The surface that this minibinder covers on the pre-tape measure chaperone protein is built mainly from helices, with a few loop residues alongside, and presents both hydrophobic and charged side chains. All structures and binding outcomes described here are computed predictions, not measurements.

The target sequence is: MTDKIKIDMLDLFSTDRESEEAGVWIYLDEAEQTGFKIRALGAKAVLDLREELTKKYQSLIRAGGKLPDEKVEEINLKVIAGGVLADWKGIIVGGEEIPYSAEAAYTVLSNPKLGKMSAFIAQHSMDAQNYRDDAREDAAKN

The 65-residue starting binder is: MSEIIREAFELLREYAEKFKEEGRYRQARQTFWIKQNVLDKLKHGDSSPEQILEDVKEELEELDS

Co-folded model of the target and the binder:
């Protein structure tokens, strides 16, 4: 009775840890000329960066204090720009193509006219389906 | 992962999508901050899943105000 179609639960449902840490390309166009390489929210690089950026505020937080909204926003965008984003390609702002770096990404994502861009990146980092081999292939074709 | 934590993550996803559809991109980004706080709480074991879900609901209500 070995002639049944085999479906391995790891093949169907597991996430690929290497793609979570390295990031997966999410393209805006079918030619794959414009896109973002996005790490999972839980990737070590992402969590380590957040921990580094928040370490000097732990005394305040543990005392029940809140960070100002502006500081939360700054840390959030830095984590997205340098931790969640691993790379990008084809990003043009105001007619100028901008090569990826964490600093350049922070500057671009801090532009108040580009709030949809950082929200898009953050949401894809939270979607576990992006980090499965078969889901990645499906997303790339669509 | 407990069913209660999955509910918290689904609620965050739903609100993030809602905020994006409404053009409220700062609030959408703050759901990312909240989810990272949940991951931190799970790592350190400081809160029960029930308390985490209650906190998430309160934070989302404040964001949605």
């Amino acid at each position: 009775m070995t002639d049944k179609i085999k479906i391995d639960m790891l093949d169907l449902f597991s996430t690929d840890r290497e793609s979570e840490e390295a990031g997966v390309w999410i393209y805006l166009d079918e030619a794959e000329q414009t896109g973002f390489k996005i790490r999972a929210l839980g990737a070590k690089a992402v969590l380590d960066l957040r921990e580094e950026l928040t370490k000097k505020y732990q005394s305040l937080i543990r005392a029940g204090g809140k960070l100002p909204d502006e500081k939360v926003e700054e840390i959030n965008l830095k984590v997205i720009a340098g931790g969640v984003l691993a790379d990008w390609k084809g990003i043009i702002v105001g007619g100028e193509e901008i090569p990826y770096s964490a600093e350049a990404a922070y500057t671009v994502l801090s532009n108040p006219k580009l709030g949809k861009m950082s929200a898009f990146i953050a949401q894809h980092s939270m979607d576990a389906q992006n980090y499965r081999d078969d889901a990645r292939e499906d997303a790339a074709k669509n | 992962m407990s069913e209660i934590i999955r509910e918290a993550f689904e609620l965050l996803r739903e609100y993030a999508e809602k905020f994006k559809e409404e053009g409220r991109y700062r609030q959408a980004r703050q759901t990312f901050w909240i989810k990272q706080n949940v991951l931190d709480k799970l790592k350190h074991g400081d809160s029960s899943p029930e308390q985490i879900l209650e906190d998430v609901k309160e934070e989302l209500e404040e964001l949605d105000s």

Each mutant is made from the best design so far and compared with it, and its mutations are carried forward only where stated.

The first mutation, Tyr25Glu, replaces a ring on the binder's second helix that lies against target Gly115, Lys116 and Ala119. The modelled interaction gets weaker. The mutant cannot be placed reliably on the target, but a short, charged side chain is probably a poor substitute for a ring covering backbone and small nonpolar groups.

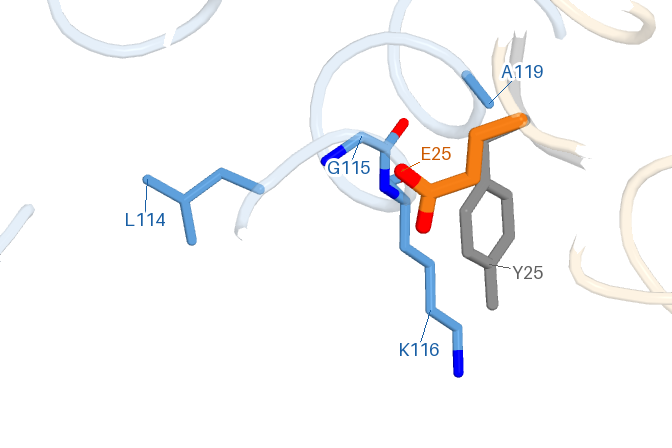
Tyr25Glu laid onto the earlier pose, with the old side chain gray, the new one orange, and target Gly115, Lys116 and Ala119 blue. Dashes in these pictures mark polar contacts in a single prediction; some don't hold up in repeat predictions, and the text doesn't count them.

On the same helix, Phe32Thr alters a residue seated among target Leu41, Val79, Ile80, Val84, Ala122 and Met126. A large predicted loss follows, and no dependable binding arrangement emerges. Threonine brings a hydroxyl to a hydrophobic pocket and its branched shape suits helices poorly, either of which could contribute.

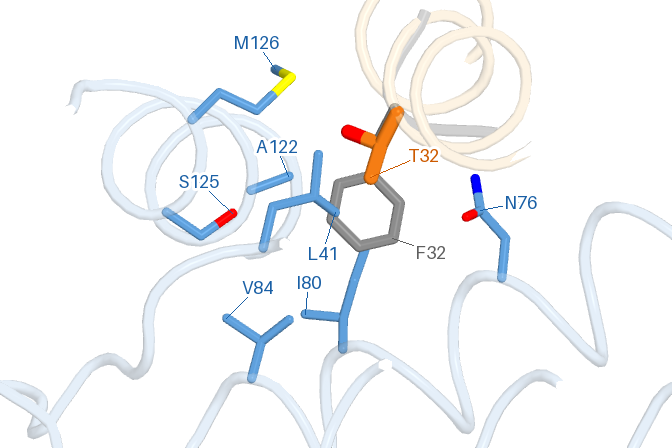
Phe32Thr laid onto the earlier pose, near target Leu41, Ile80, Ala122 and Met126.

Glu17Lys reverses the charge of a first-helix residue that hydrogen bonds to target Gln123. Predicted binding is essentially unchanged. The lysine only grazes Gln123, which suggests that the original bond contributes little.

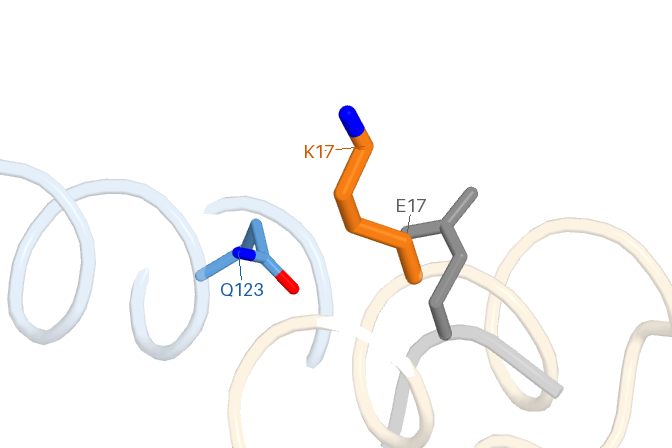
Glu17Lys beside target Gln123.

Gln30Arg changes a second-helix residue in marginal contact with target Asn76. This mutant is expected to be a stronger binder, and the mutation is kept. The arginine forms salt bridges with target Asp69 and Glu73 and rests on Val72, while binder Glu62 pairs with target Lys66. A long, positive side chain plausibly complements an acidic patch that glutamine leaves unused.

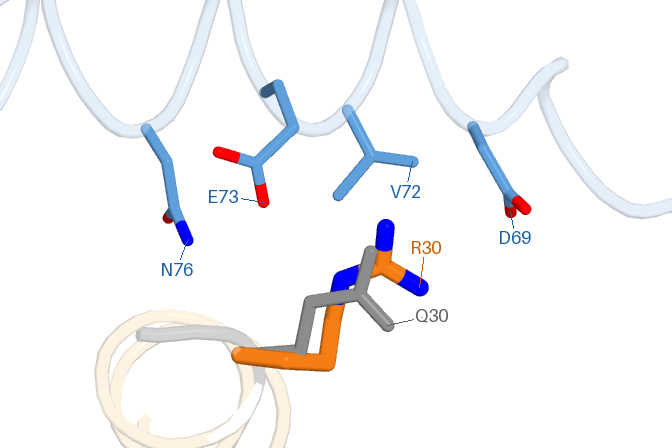
Gln30Arg with target Asp69, Val72, Glu73 and Asn76.

Further along that helix, Leu39Trp enlarges a side chain touching target Leu41. By the model, the mutant is less likely to bind. Tryptophan still meets Leu41 but gains no partner, so its bulk may be awkward here, although the contacts alone do not explain the loss.

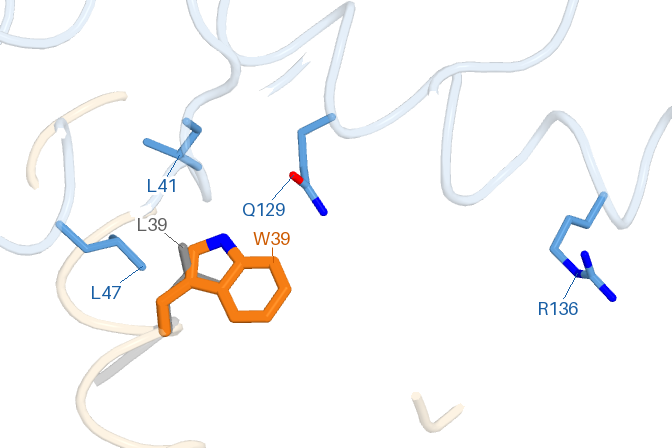
Leu39Trp with target Leu41, Leu47, Gln129 and Arg136.

Lys20Arg and Phe32Tyr come together, changing a first-helix lysine that touches and hydrogen bonds to target Gln123, and the ring in the hydrophobic pocket. The modelled interaction becomes much weaker. Arg20 keeps the hydrogen bond, and Tyr32 retains most pocket contacts, losing target Met126 and gaining Asn76. Burial of the tyrosine hydroxyl is a plausible cost, but the two mutations cannot be separated.

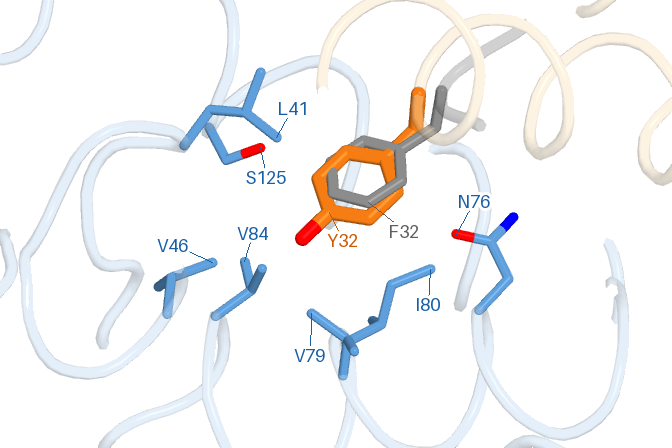
Phe32Tyr among target Leu41, Asn76, Val79, Ile80 and Val84.

Gln36Leu replaces a second-helix amide lying against target Leu41 and Arg50. The result is a predicted gain, and Leu36 joins the best design so far. It has the same neighbours, and probably matches Leu41 and the aliphatic stem of Arg50 better than a polar group does. Elsewhere, binder Arg6 gains a salt bridge to target Glu137, while binder Glu17 and Lys20 lose their hydrogen bonds to target Gln123.

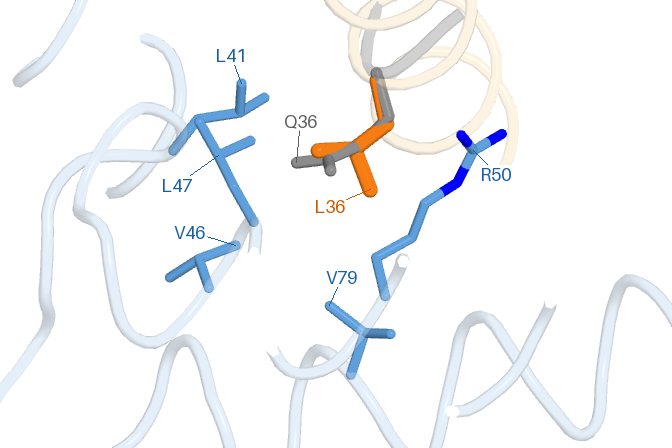
Gln36Leu with target Leu41, Val46, Leu47 and Arg50.

In the first helix, Arg6Phe removes the partner of target Glu137, and the accompanying Leu12Pro changes a residue with no persistent target contact. The double mutant is expected to bind more weakly. Neither new residue settles against the target. The lost salt bridge may matter, as may disruption of the helix by proline, which lacks the backbone amide hydrogen needed for helical bonding.

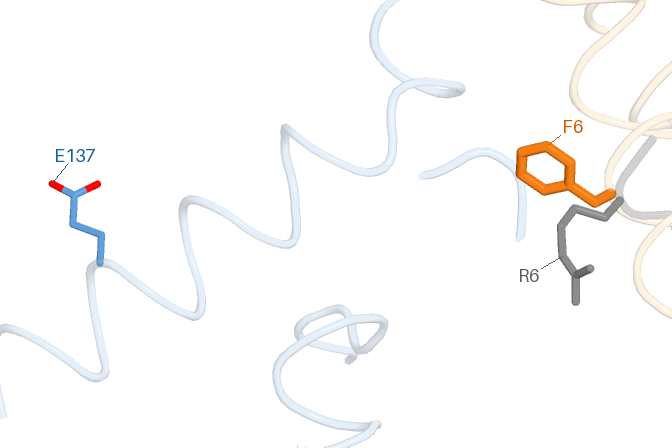
Arg6Phe near target Glu137.

Lys20Trp replaces a lysine that now only brushes target Gln123. The modelled interaction strengthens, and the mutation is carried forward. Tryptophan spreads across target Lys116, Ala119, Phe120 and Gln123, probably burying nonpolar surface that lysine leaves exposed. Binder Asp40 also gains a salt bridge to target Arg62, while the one from binder Arg6 disappears, suggesting that the latter is dispensable.

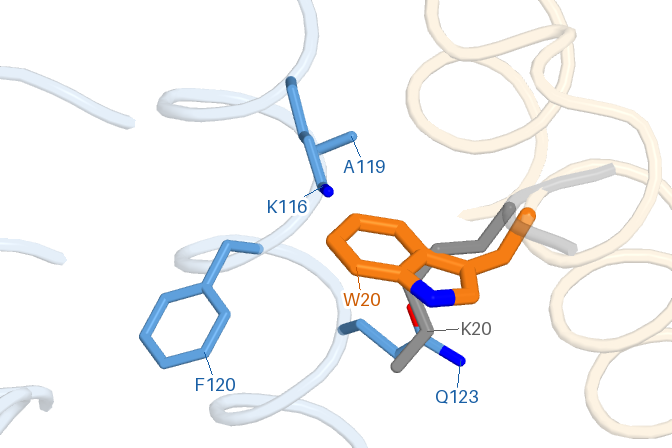
Lys20Trp with target Lys116, Ala119, Phe120 and Gln123.

Phe32Arg and Leu39Ser together alter the pocket residue and the leucine that shares its contact with target Leu41. The model makes binding far less likely and yields no trustworthy placement. Burying a charge among hydrophobic side chains is probably costly, though the loss of the leucine may add to the damage.

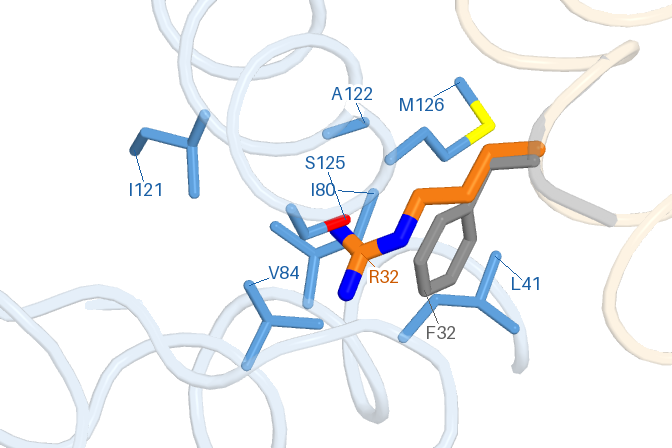
Phe32Arg laid onto the earlier pose, near target Leu41, Ile80, Val84 and Met126.

Arg29Pro changes a second-helix arginine that forms a salt bridge with target Glu73, hydrogen bonds to Ser118 and lies along Leu77, Ile80 and Ala119. The predicted loss is large. Proline keeps only a backbone hydrogen bond to target Asn76 and contact with Ala119, and binder Arg30 also loses its bridge to Glu73. Removal of this network and strain in the helix are both likely causes.

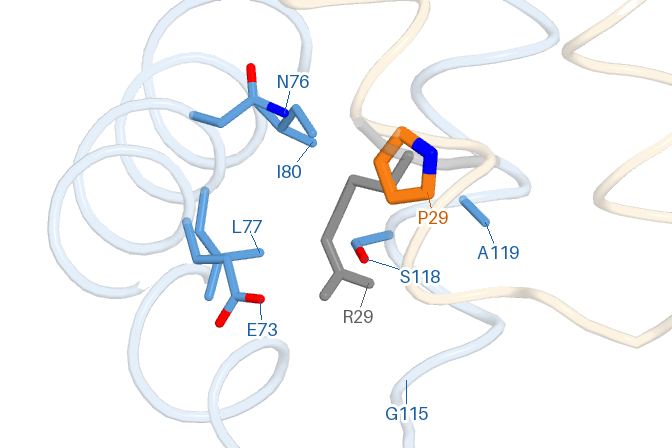
Arg29Pro with target Glu73, Asn76, Ser118 and Ala119.

Phe32Met exchanges the ring in the hydrophobic pocket for a flexible, sulfur-containing chain. The modelled interaction holds at about the same strength. Methionine reaches the same target residues except Val84, implying that a nonpolar side chain can serve here without being aromatic.

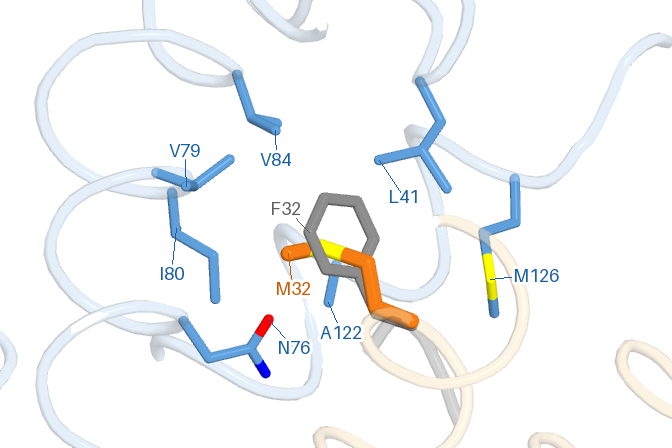
Phe32Met among target Leu41, Val79, Ile80, Ala122 and Met126.

Trp20Phe and Phe32Ala shrink both the ring lying over target Ala119 and Phe120 and the ring in the pocket. This mutant is more likely to bind, by the model, and both mutations are retained. Phe20 preserves the tryptophan's contacts, whereas Ala32 touches only target Leu41. Binder Leu39 now meets target Leu47, and binder Arg29 hydrogen bonds to the backbone of target Gly115. The contacts do not readily explain the gain, and neither mutation can be credited alone. Alanine may be acceptable because it favors a helix and buries no polar group.

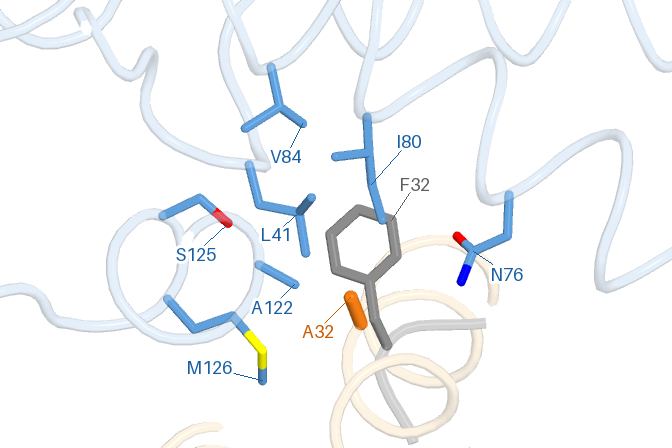
Phe32Ala with target Leu41, Ile80, Val84, Ala122 and Met126.

Leu36Phe enlarges the residue resting on target Leu41 and Arg50. There is no clear predicted gain or loss. The ring additionally reaches target Val46, Leu47 and Val79, but binder Leu39 loses contact with Leu47 and binder Asp40 loses its bridge to target Arg62, so the changes may cancel.

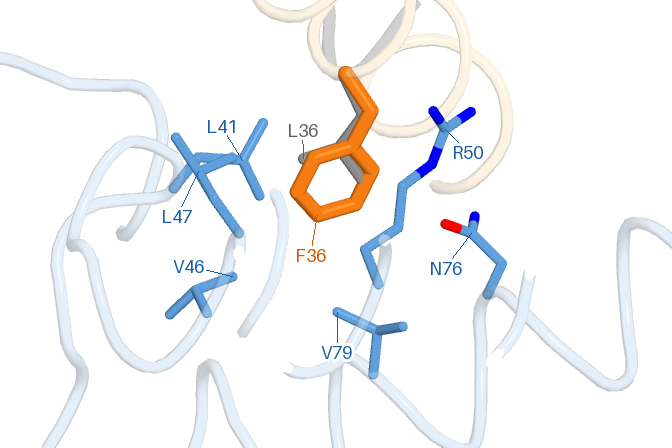
Leu36Phe among target Leu41, Val46, Leu47, Arg50 and Val79.

In the loop after the second helix, Asp46Lys reverses a charge paired with target Arg62. The mutant is expected to bind about as well as before. Lysine hardly contacts Arg62, and may simply turn toward solvent at little cost.

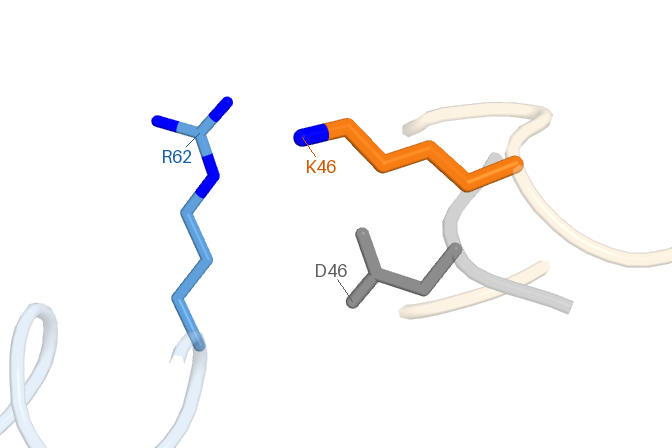
Asp46Lys beside target Arg62.

Asp46Trp replaces the same partner of target Arg62 with a large ring. Modelled binding stays level. Tryptophan leans on target Ile61 and Arg62, while binder Asp40 and His44 lose their contacts with Arg62, apparently trading one set of interactions for another of similar worth.

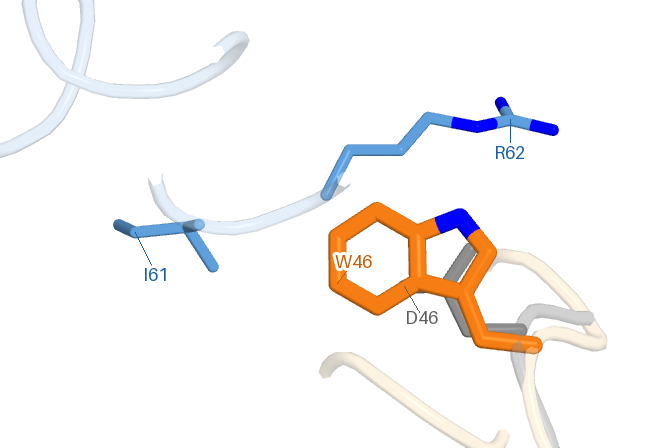
Asp46Trp with target Ile61 and Arg62.

Lys43His and Glu62Trp change a second-helix lysine bridged to target Glu51 and a third-helix glutamate now just skimming target Lys66. The model finds binding about equally likely. Neither replacement makes a lasting target contact, which suggests that these peripheral charges carry little weight.

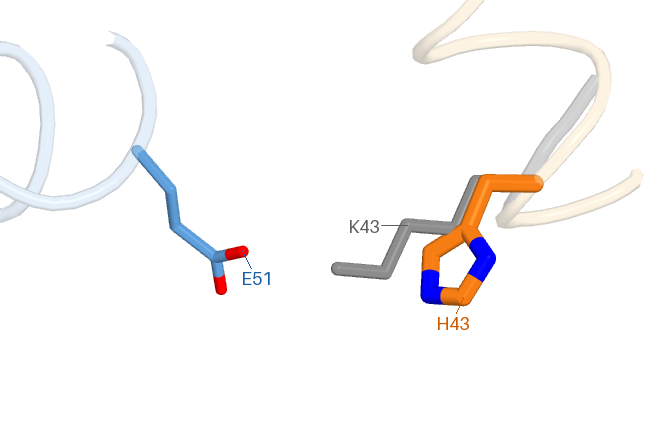
Lys43His near target Glu51.

Arg30Tyr replaces the arginine that pairs with target Asp69 and Glu73 and rests on Val72. Little changes in the predicted interaction. Tyrosine keeps only the Val72 contact, so the earlier advantage of arginine over glutamine may owe as much to covering this valine as to charge.

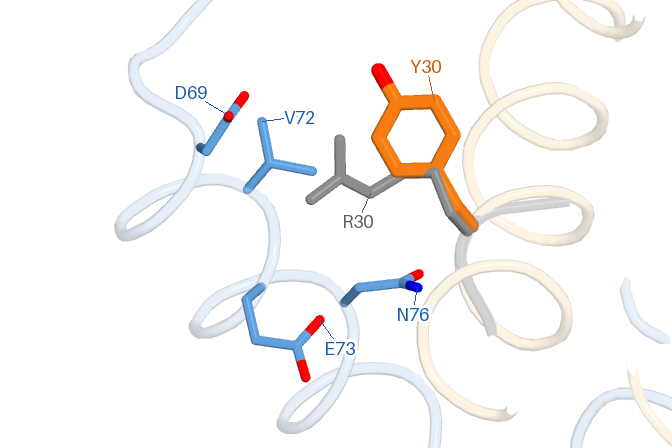
Arg30Tyr with target Asp69, Val72, Glu73 and Asn76.

The best design overall carries Lys20Phe, Gln30Arg, Phe32Ala and Gln36Leu relative to the start. Its interface is modelled with confidence, and it is expected to be a far stronger binder than the starting design.

Its sequence is: MSEIIREAFELLREYAEKFFEEGRYRQARRTAWIKLNVLDKLKHGDSSPEQILEDVKEELEELDS

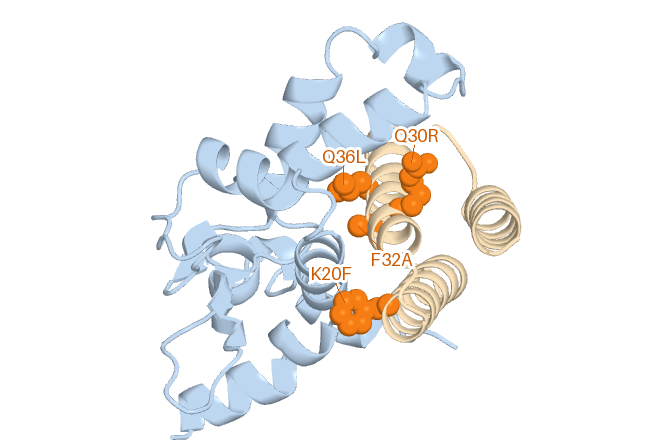
The final complex, with the target pale blue, the binder pale orange and side chains that differ from the start as orange spheres.

The predictions favor a binder whose second helix carries most of the interface, supported by an aromatic residue at position 20 of the first helix over target Ala119 and Phe120. They favor keeping Tyr25 against target Gly115 and Ala119, and Arg29 between target Glu73 and Ser118. Position 30 suits a side chain large enough to cover target Val72, whether arginine or tyrosine, and position 36 suits leucine or phenylalanine beside target Leu41. Position 32 appears to need a nonpolar residue but not necessarily a large one, since alanine serves, at least alongside Phe20. Peripheral charges at binder positions 17, 43, 46 and 62 seem to matter little. The predictions argue against polar or charged groups at 32, glutamate at 25, tryptophan in place of Leu39, and proline within the helices.